Substitutions in a minibinder against a bacterial Smr domain-containing protein

Target, a bacterial Smr domain-containing protein: MRRPAVPPPLAALDRRLAQRLSRGQLEPDARLDLHGDGLEVARMKLFHFIEAQRRAGSRLILVITGKGASPFARHTLHGVGFFHAPEREGRLRREVPNWLHEVHFRDHVSGFQPAHPRHGGGGAYYLRLRRTPQHP

Starting minibinder, 74 residues: MRSRAEREAEERAQQEFYSMISRFAELIKRGEREEARRLYREMERFVRENSEFVIDYRSFSRFMRDRYGDFLER

Backbone model:
Amino acid sequence: MRRPAVPPPLAALDRRLAQRLSRGQLEPDARLDLHGDGLEVARMKLFHFIEAQRRAGSRLILVITGKGASPFARHTLHGVGFFHAPEREGRLRREVPNWLHEVHFRDHVSGFQPAHPRHGGGGAYYLRLRRTPQHP
Amino acid sequence: MRSRAEREAEERAQQEFYSMISRFAELIKRGEREEARRLYREMERFVRENSEFVIDYRSFSRFMRDRYGDFLER
């Protein structure tokens, strides 16, 4: 019954949450650093981390993709929106959103947003985790 | 509140699992189907034995079949 059901699509984060995240005013419950990993390893690490964190009750996690931005990339963030940064973003930066739209990620993640510069900016994403499924 | 020993065991299991994933991806890239299938069965066994530390087996199986199902079938 629930197995054949398609999980809901990703949705925009709640407006107040998104605003506080954009201002760097919240700390994620946990973080995962994927920089330096090959795509297949990173994808499995992300999936595993999301499952584990959801089971632990986390609702907000930070995923660091690297490759064109560091967790502290103040200079990269200044350049990201204008000339060179979009074409120079790493493959993880581009692929993570695509992965999050897939069924098995959407089972656990309700939405995501680029991170504030203090948390990696163009090299990181906040992920909003769905509540843990009802279990006895 | 997991003990230090449990965290260390979890870390070792996760490292081994990720190593298997890396090897699997390389085998697929090289077209080594038979060897990749053998490794996949080893990964399945490893996940069943270590599901507390790495990933739930149901989730692993679904994830792998969705991505590699054509490759893993005969």
């Amino acid at each position: 019954m629930r197995r054949p059901a398609v999980p809901p699509p990703l949705a925009a984060l709640d407006r107040r949450l998104a605003q506080r995240l954009s201002r760097g005013q919240l700390e994620p419950d946990a973080r995962l650093d994927l920089h330096g990993d090959g795509l297949e390893v990173a994808r499995m690490k992300l999936f595993h981390f999301i499952e584990a964190q959801r089971r632990a009750g986390s609702r907000l996690i930070l995923v660091i993709t690297g490759k064109g931005a560091s967790p502290f990339a103040r200079h990269t963030l200044h350049g990201v929106g204008f000339f060179h940064a979009p074409e120079r973003e790493g493959r993880l930066r581009r692929e993570v959103p695509n992965w999050l739209h897939e069924v098995h990620f959407r089972d656990h993640v309700s939405g995501f947003q680029p991170a504030h510069p203090r948390h990696g900016g163009g090299g990181a994403y906040y992920l909003r985790l769905r509540r843990t499924p009802q279990h006895p | 509140m997991r003990s230090r020993a449990e965290r260390e065991a979890e870390e070792r299991a996760q490292q081994e699992f990720y190593s298997m994933i890396s090897r699997f991806a390389e085998l697929i890239k090289r077209g080594e189907r038979e060897e990749a299938r053998r490794l996949y069965r080893e990964m399945e066994r490893f996940v069943r034995e270590n599901s507390e530390f790495v990933i739930d087996y149901r989730s692993f199986s679904r994830f792998m079949r969705d991505r590699y199902g054509d490759f893993l079938e005969r």

The site is a mostly helical face of the target, where nonpolar Val41, Met44 and Phe47 lie among polar Glu40, Arg43, Lys45, His48 and Glu51, with His104 nearby. The starting binder meets it with helix 1, helix 3 and the loop leading into helix 3. Every structure and binding outcome described here is computed, not measured. Each variant is built on the running best, initially the starting design, and compared with it.

The binder substitution p.Ala25Leu is predicted to weaken binding. Ala25, in helix 1, rests against target Glu40, and the variant cannot be placed reliably. Leucine may be too bulky for a spot that suits a methyl group.

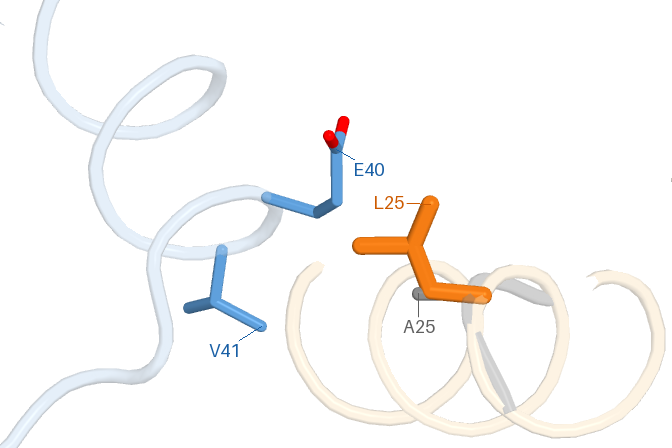
p.Ala25Leu laid onto the earlier design's pose near target Glu40 and Val41, with the old side chain gray, the new one orange and target residues blue. Dashes in these pictures mark polar contacts in a single prediction; the description keeps to bonds found in a majority of the models.

With p.Phe63Tyr and p.Asp66Arg, both in helix 3, predicted affinity is about the same. Phe63 lies against target Arg43, Met44 and Phe47, and Asp66 hydrogen bonds to target His104. Tyrosine keeps an aromatic ring, but the variant's pose is uncertain, so harmless changes cannot be told from offsetting ones. The starting design stays.

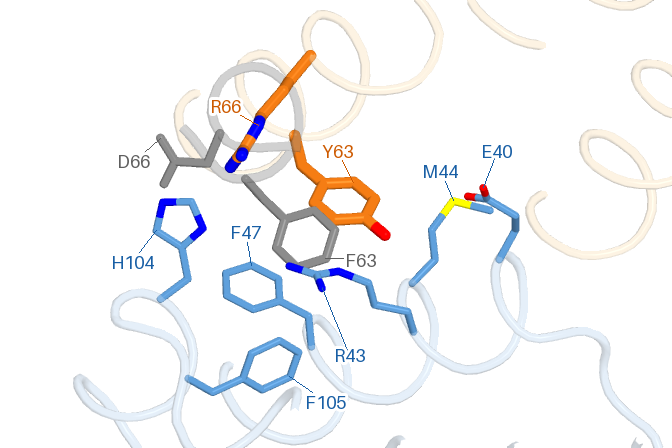
p.Phe63Tyr and p.Asp66Arg with target Arg43, Met44, Phe47 and His104.

The variant p.Tyr68Leu is predicted to bind more weakly. Tyr68, in helix 3, hydrogen bonds to target Glu40, which a leucine side chain cannot do. No dependable pose emerges, but losing that bond is a plausible cause.

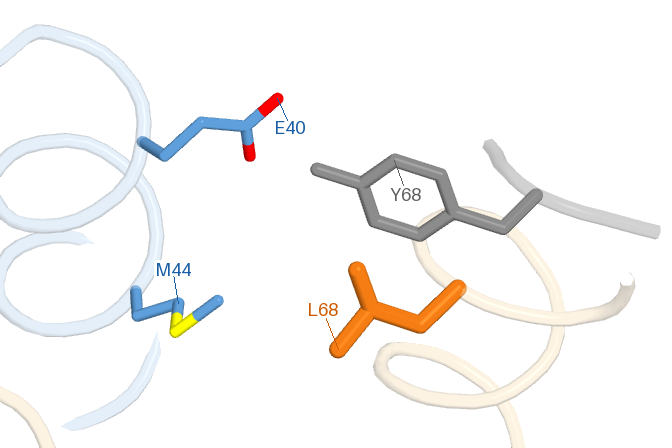
p.Tyr68Leu with target Glu40 and Met44.

Pairing p.Tyr18Phe with p.Arg58Glu leaves predicted binding essentially unchanged. In helix 1, Tyr18 lies against target Lys45 and hydrogen bonds to target His48; phenylalanine loses the bond but touches both residues. Position 58, in helix 3, makes no consistent target contact with either charge. The hydroxyl appears dispensable, though neither substitution is kept.

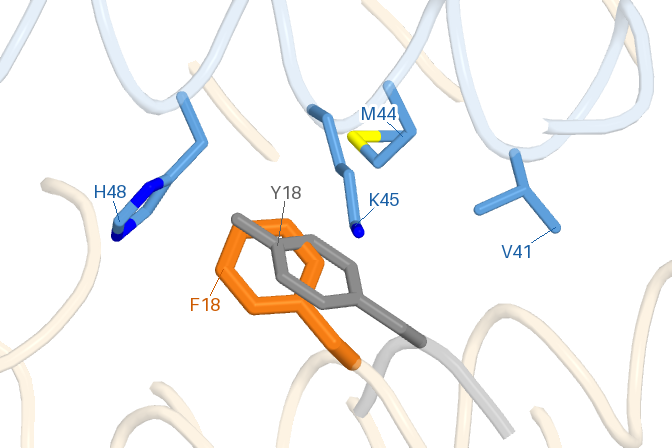
p.Tyr18Phe with target Val41, Met44, Lys45 and His48.

Predicted affinity is lower with p.Val54Ser and p.Phe63Thr. Loop residue Val54 bonds to target His48 through its backbone, which serine could also do in principle. Threonine, however, is too small to cover target Arg43, Met44 and Phe47 as Phe63 does. The lost ring is a reasonable suspect, but the pose is unresolved and the two effects are not separated.

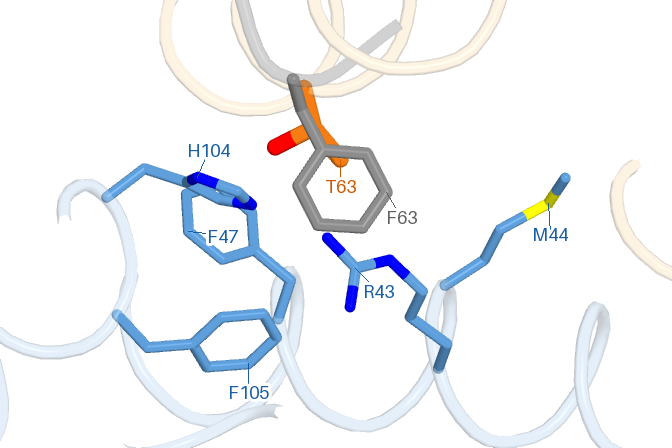
p.Phe63Thr with target Arg43, Met44, Phe47 and His104.

Combining p.Tyr18Phe with p.Ile55Ala is predicted to strengthen binding. The pose shifts, and Phe18 now nestles among target Leu32, Phe49 and the aliphatic part of Lys45, a good setting for a nonpolar ring. Loop residue Ile55 had leaned on target Phe47 and His48, whereas alanine only grazes His48, Ala52 and Arg55. Binder Ile21 gains contact with target Lys45, and the backbone of binder Ser51 bonds to target Arg55, while binder Phe63 and Asp66 give up packing against target Arg43 and His104, respectively. Since p.Tyr18Phe brought no predicted gain with its earlier partner, the smaller loop residue may let the binder reseat, though its role is not isolated. This variant becomes the running best.

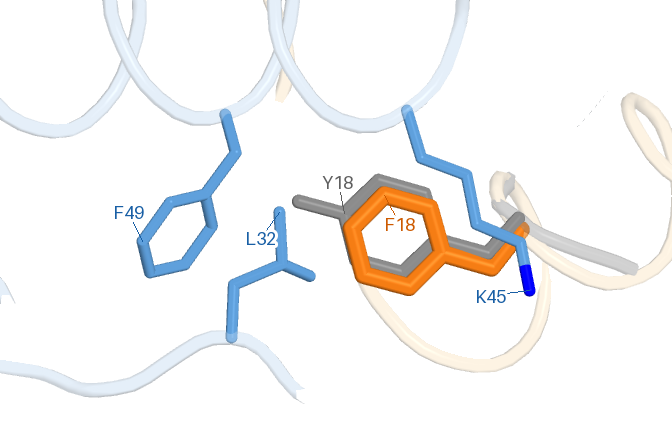
p.Tyr18Phe, with the old binder laid onto the new pose, beside target Leu32, Lys45 and Phe49.

For p.Ile21Leu with p.Phe60Leu, predicted binding is weaker. Ile21, in helix 1, fits against target Val41, Met44 and Lys45, and Phe60, in helix 3, now lies on target His48. Both replacements are hydrophobic, which suggests that shape matters at one or both positions, although the variant has no trustworthy pose to confirm it.

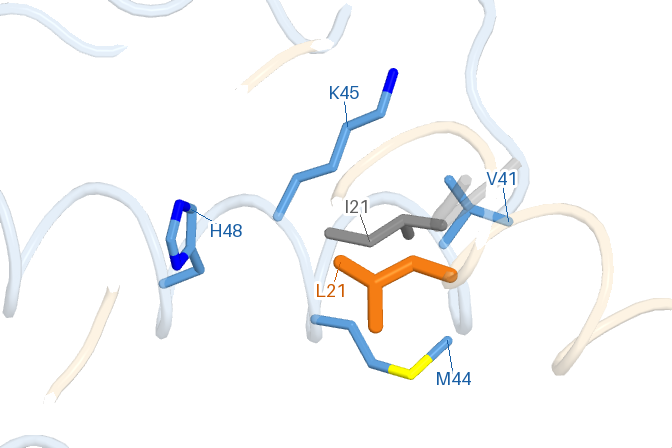
p.Ile21Leu with target Val41, Met44, Lys45 and His48.

Predicted affinity is far lower with p.Ile21Lys and p.Ser59Asn. Lysine would bring a positive charge into the nonpolar seat of Ile21, beside target Lys45. Asparagine could disturb the hydrogen bond from Ser59, in helix 3, to target Glu51. The pose is uncertain, and either change may contribute.

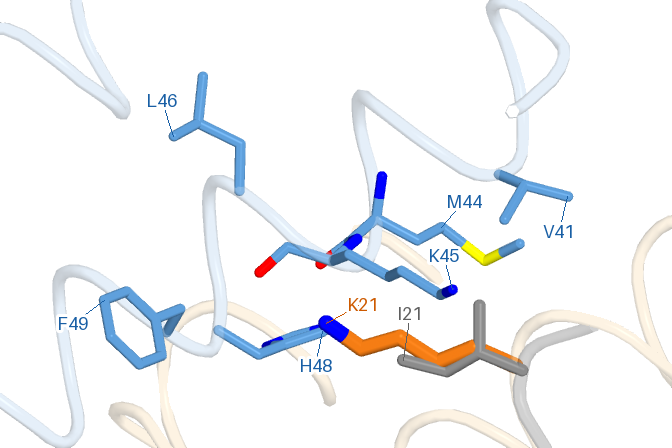
p.Ile21Lys laid onto the earlier design's pose near target Val41, Met44 and Lys45.

A variant carrying p.Asp56Trp and p.Tyr68Val is predicted to bind much more weakly. Loop residue Asp56 only brushes target Glu51 and Arg55, a charged spot that may not accept a large indole. Valine cannot reproduce the bond from Tyr68 to target Glu40 and is probably too short for its contact with target Met44. Without a reliable pose, both explanations remain tentative.

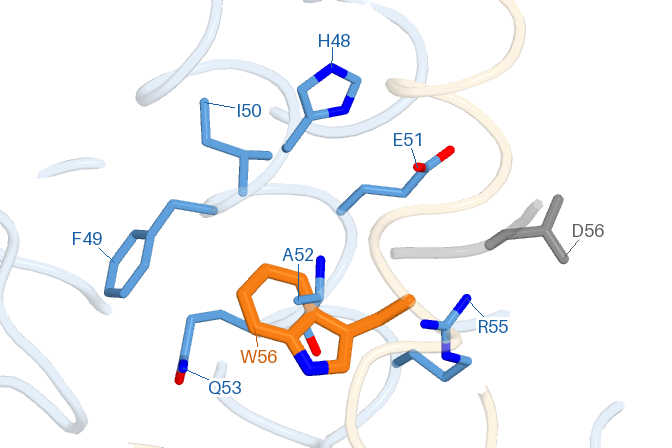
p.Asp56Trp laid onto the earlier design's pose near target His48, Glu51, Ala52 and Arg55.

With p.Ser22Glu, predicted binding is much stronger. Ser22, in helix 1, scarcely reaches target Val41 and Lys45, while the longer glutamate lies along Lys45 and forms a salt bridge with it. That pairing seems to outweigh the nearby like charge of target Asp37. Elsewhere, the backbone of binder Asp56 bonds to target Glu51, binder Arg62 meets target His104, and binder Phe63 regains target Arg43. The predicted gain belongs to this single substitution, which joins the running best.

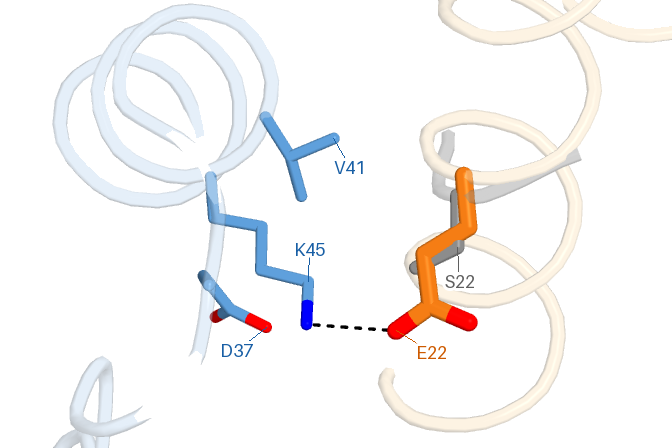
p.Ser22Glu with target Asp37, Val41 and Lys45.

Together, p.Ser59Trp and p.Tyr68Val are predicted to weaken binding sharply. Ser59 sits close against target Phe47 and Glu51, where tryptophan may not fit, and valine again removes the hydroxyl that bonds to target Glu40. The binder cannot be positioned with confidence, and the loss cannot be assigned to either change alone.

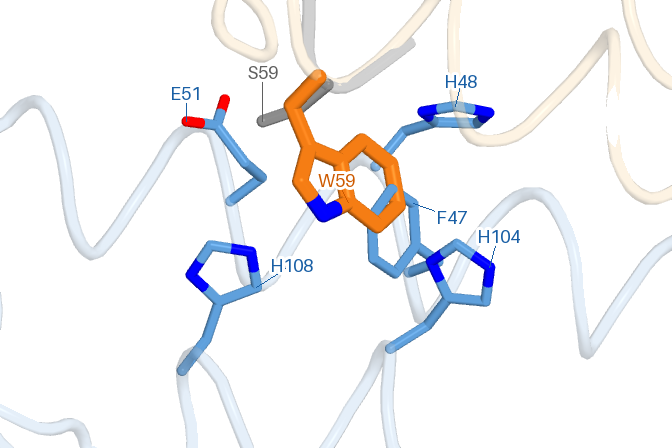
p.Ser59Trp laid onto the earlier design's pose near target Phe47, His48, Glu51 and His104.

Predicted affinity is higher with p.Arg2Phe and p.Glu10Met. In the N-terminal loop, Arg2 hardly contacts target Ala56, whereas Phe2 rests on it and adds a hydrogen bond between the two backbones. In helix 1, Glu10 had bonded to target Gln53, and Met10 instead joins the packing around Ala56. The bond from binder Asp56 to target Glu51 disappears. Nonpolar cover for the alanine plausibly repays the lost bonds, and the pair is carried forward into the running best.

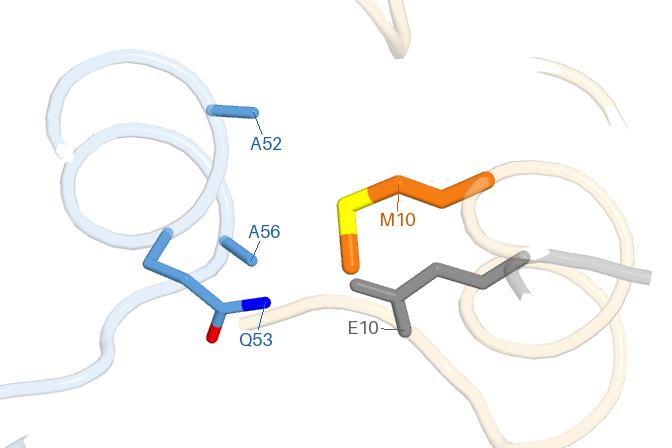
p.Glu10Met with target Ala52, Gln53 and Ala56.

Introducing p.Phe17Tyr gives weaker predicted binding. This helix 1 position now lies against target His48, and both rings make that contact, so the contacts do not explain the result. The added hydroxyl may be sheltered from water without finding a partner.

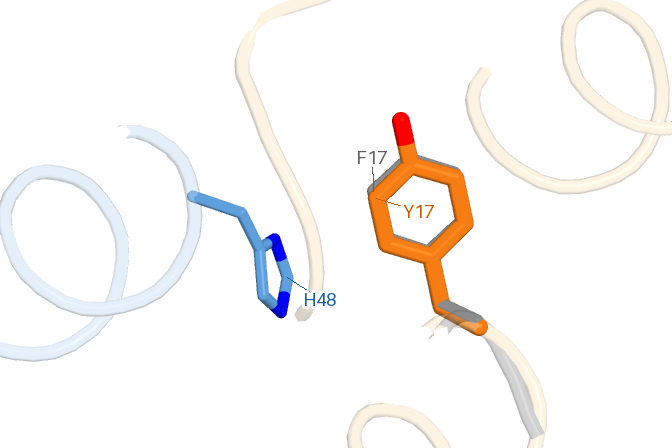
p.Phe17Tyr with target His48.

The pair p.Ala55Tyr and p.Tyr68Met lowers predicted affinity. Tyr55 makes fuller contact than alanine, lying against target His48 and Ala52 and bonding through its backbone to target Arg55. Met68, though, loses the hydrogen bond to target Glu40, which it now only skims, and the packing on target Met44. As with p.Tyr68Leu, losing the tyrosine may be costly, so this variant cannot show whether a large residue at 55 is itself harmful.

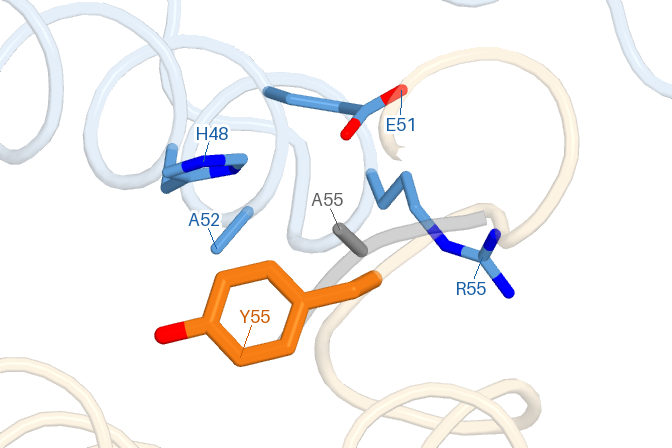
p.Ala55Tyr with target His48, Glu51, Ala52 and Arg55.

The variant p.Phe18Glu is predicted to bind far more weakly. Glutamate still touches target Lys45, but it forms no salt bridge and loses the ring's contacts with target Leu32 and Phe49. A restored backbone bond from binder Asp56 to target Glu51 does not compensate. Although positions 18 and 22 both meet Lys45, the nonpolar surroundings of 18 appear to make it a poor place for an acid.

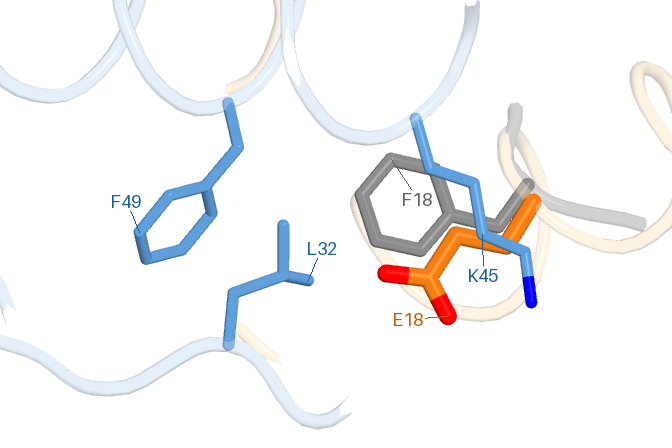
p.Phe18Glu with target Leu32, Lys45 and Phe49.

With p.Ser59Ala and p.Phe60Lys, predicted binding is weaker. Alanine gives up the serine's hydrogen bond to target Glu51 and only lightly touches target Phe47. Lys60 keeps contact with target His48 and adds a hydrogen bond to it, and the backbone of binder Asp56 again bonds to target Glu51. These gains apparently fail to offset the lost hydroxyl, the lost ring, or both.

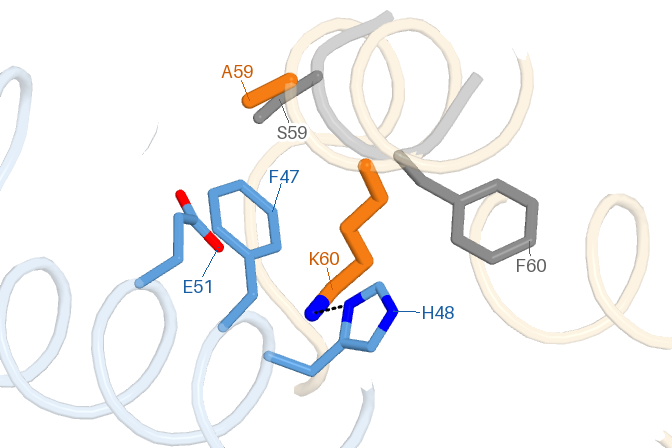
p.Phe60Lys and p.Ser59Ala with target Phe47, His48 and Glu51.

The best design overall carries p.Arg2Phe, p.Glu10Met, p.Tyr18Phe, p.Ser22Glu and p.Ile55Ala. It is predicted to bind much more tightly than the starting design, with a confidently modelled interface.

Final sequence: MFSRAEREAMERAQQEFFSMIERFAELIKRGEREEARRLYREMERFVRENSEFVADYRSFSRFMRDRYGDFLER

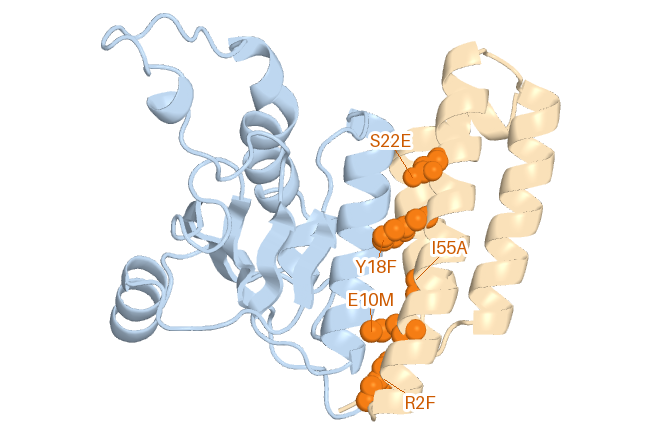
The whole final complex, with the target pale blue, the binder pale orange and side chains that differ from the start as orange spheres.

Against this target, the predictions favor a well-fitted nonpolar center bordered by specific polar contacts. Single substitutions give the clearest support for phenylalanine at binder position 18 against target Leu32 and Phe49, glutamate at 22 paired with target Lys45, tyrosine at 68 bonded to target Glu40, and phenylalanine at 17 on target His48. Paired substitutions suggest keeping isoleucine at 21 against target Val41 and Met44, aromatic rings at 60 and 63 over target His48 and the Met44–Phe47 patch, and serine at 59 for target Glu51. They also support nonpolar residues at 2 and 10 around target Ala56, and alanine at 55 alongside Phe18. Binder Arg67, never varied, adds a salt bridge to target Glu40.

The predictions disfavor an acid at binder position 18, an extra hydroxyl at 17, leucine's bulk at 25 and aliphatic replacements at 68. Less certainly, they argue against lysine at 21 or 60, a small polar residue at 63 and tryptophan at 56 or 59.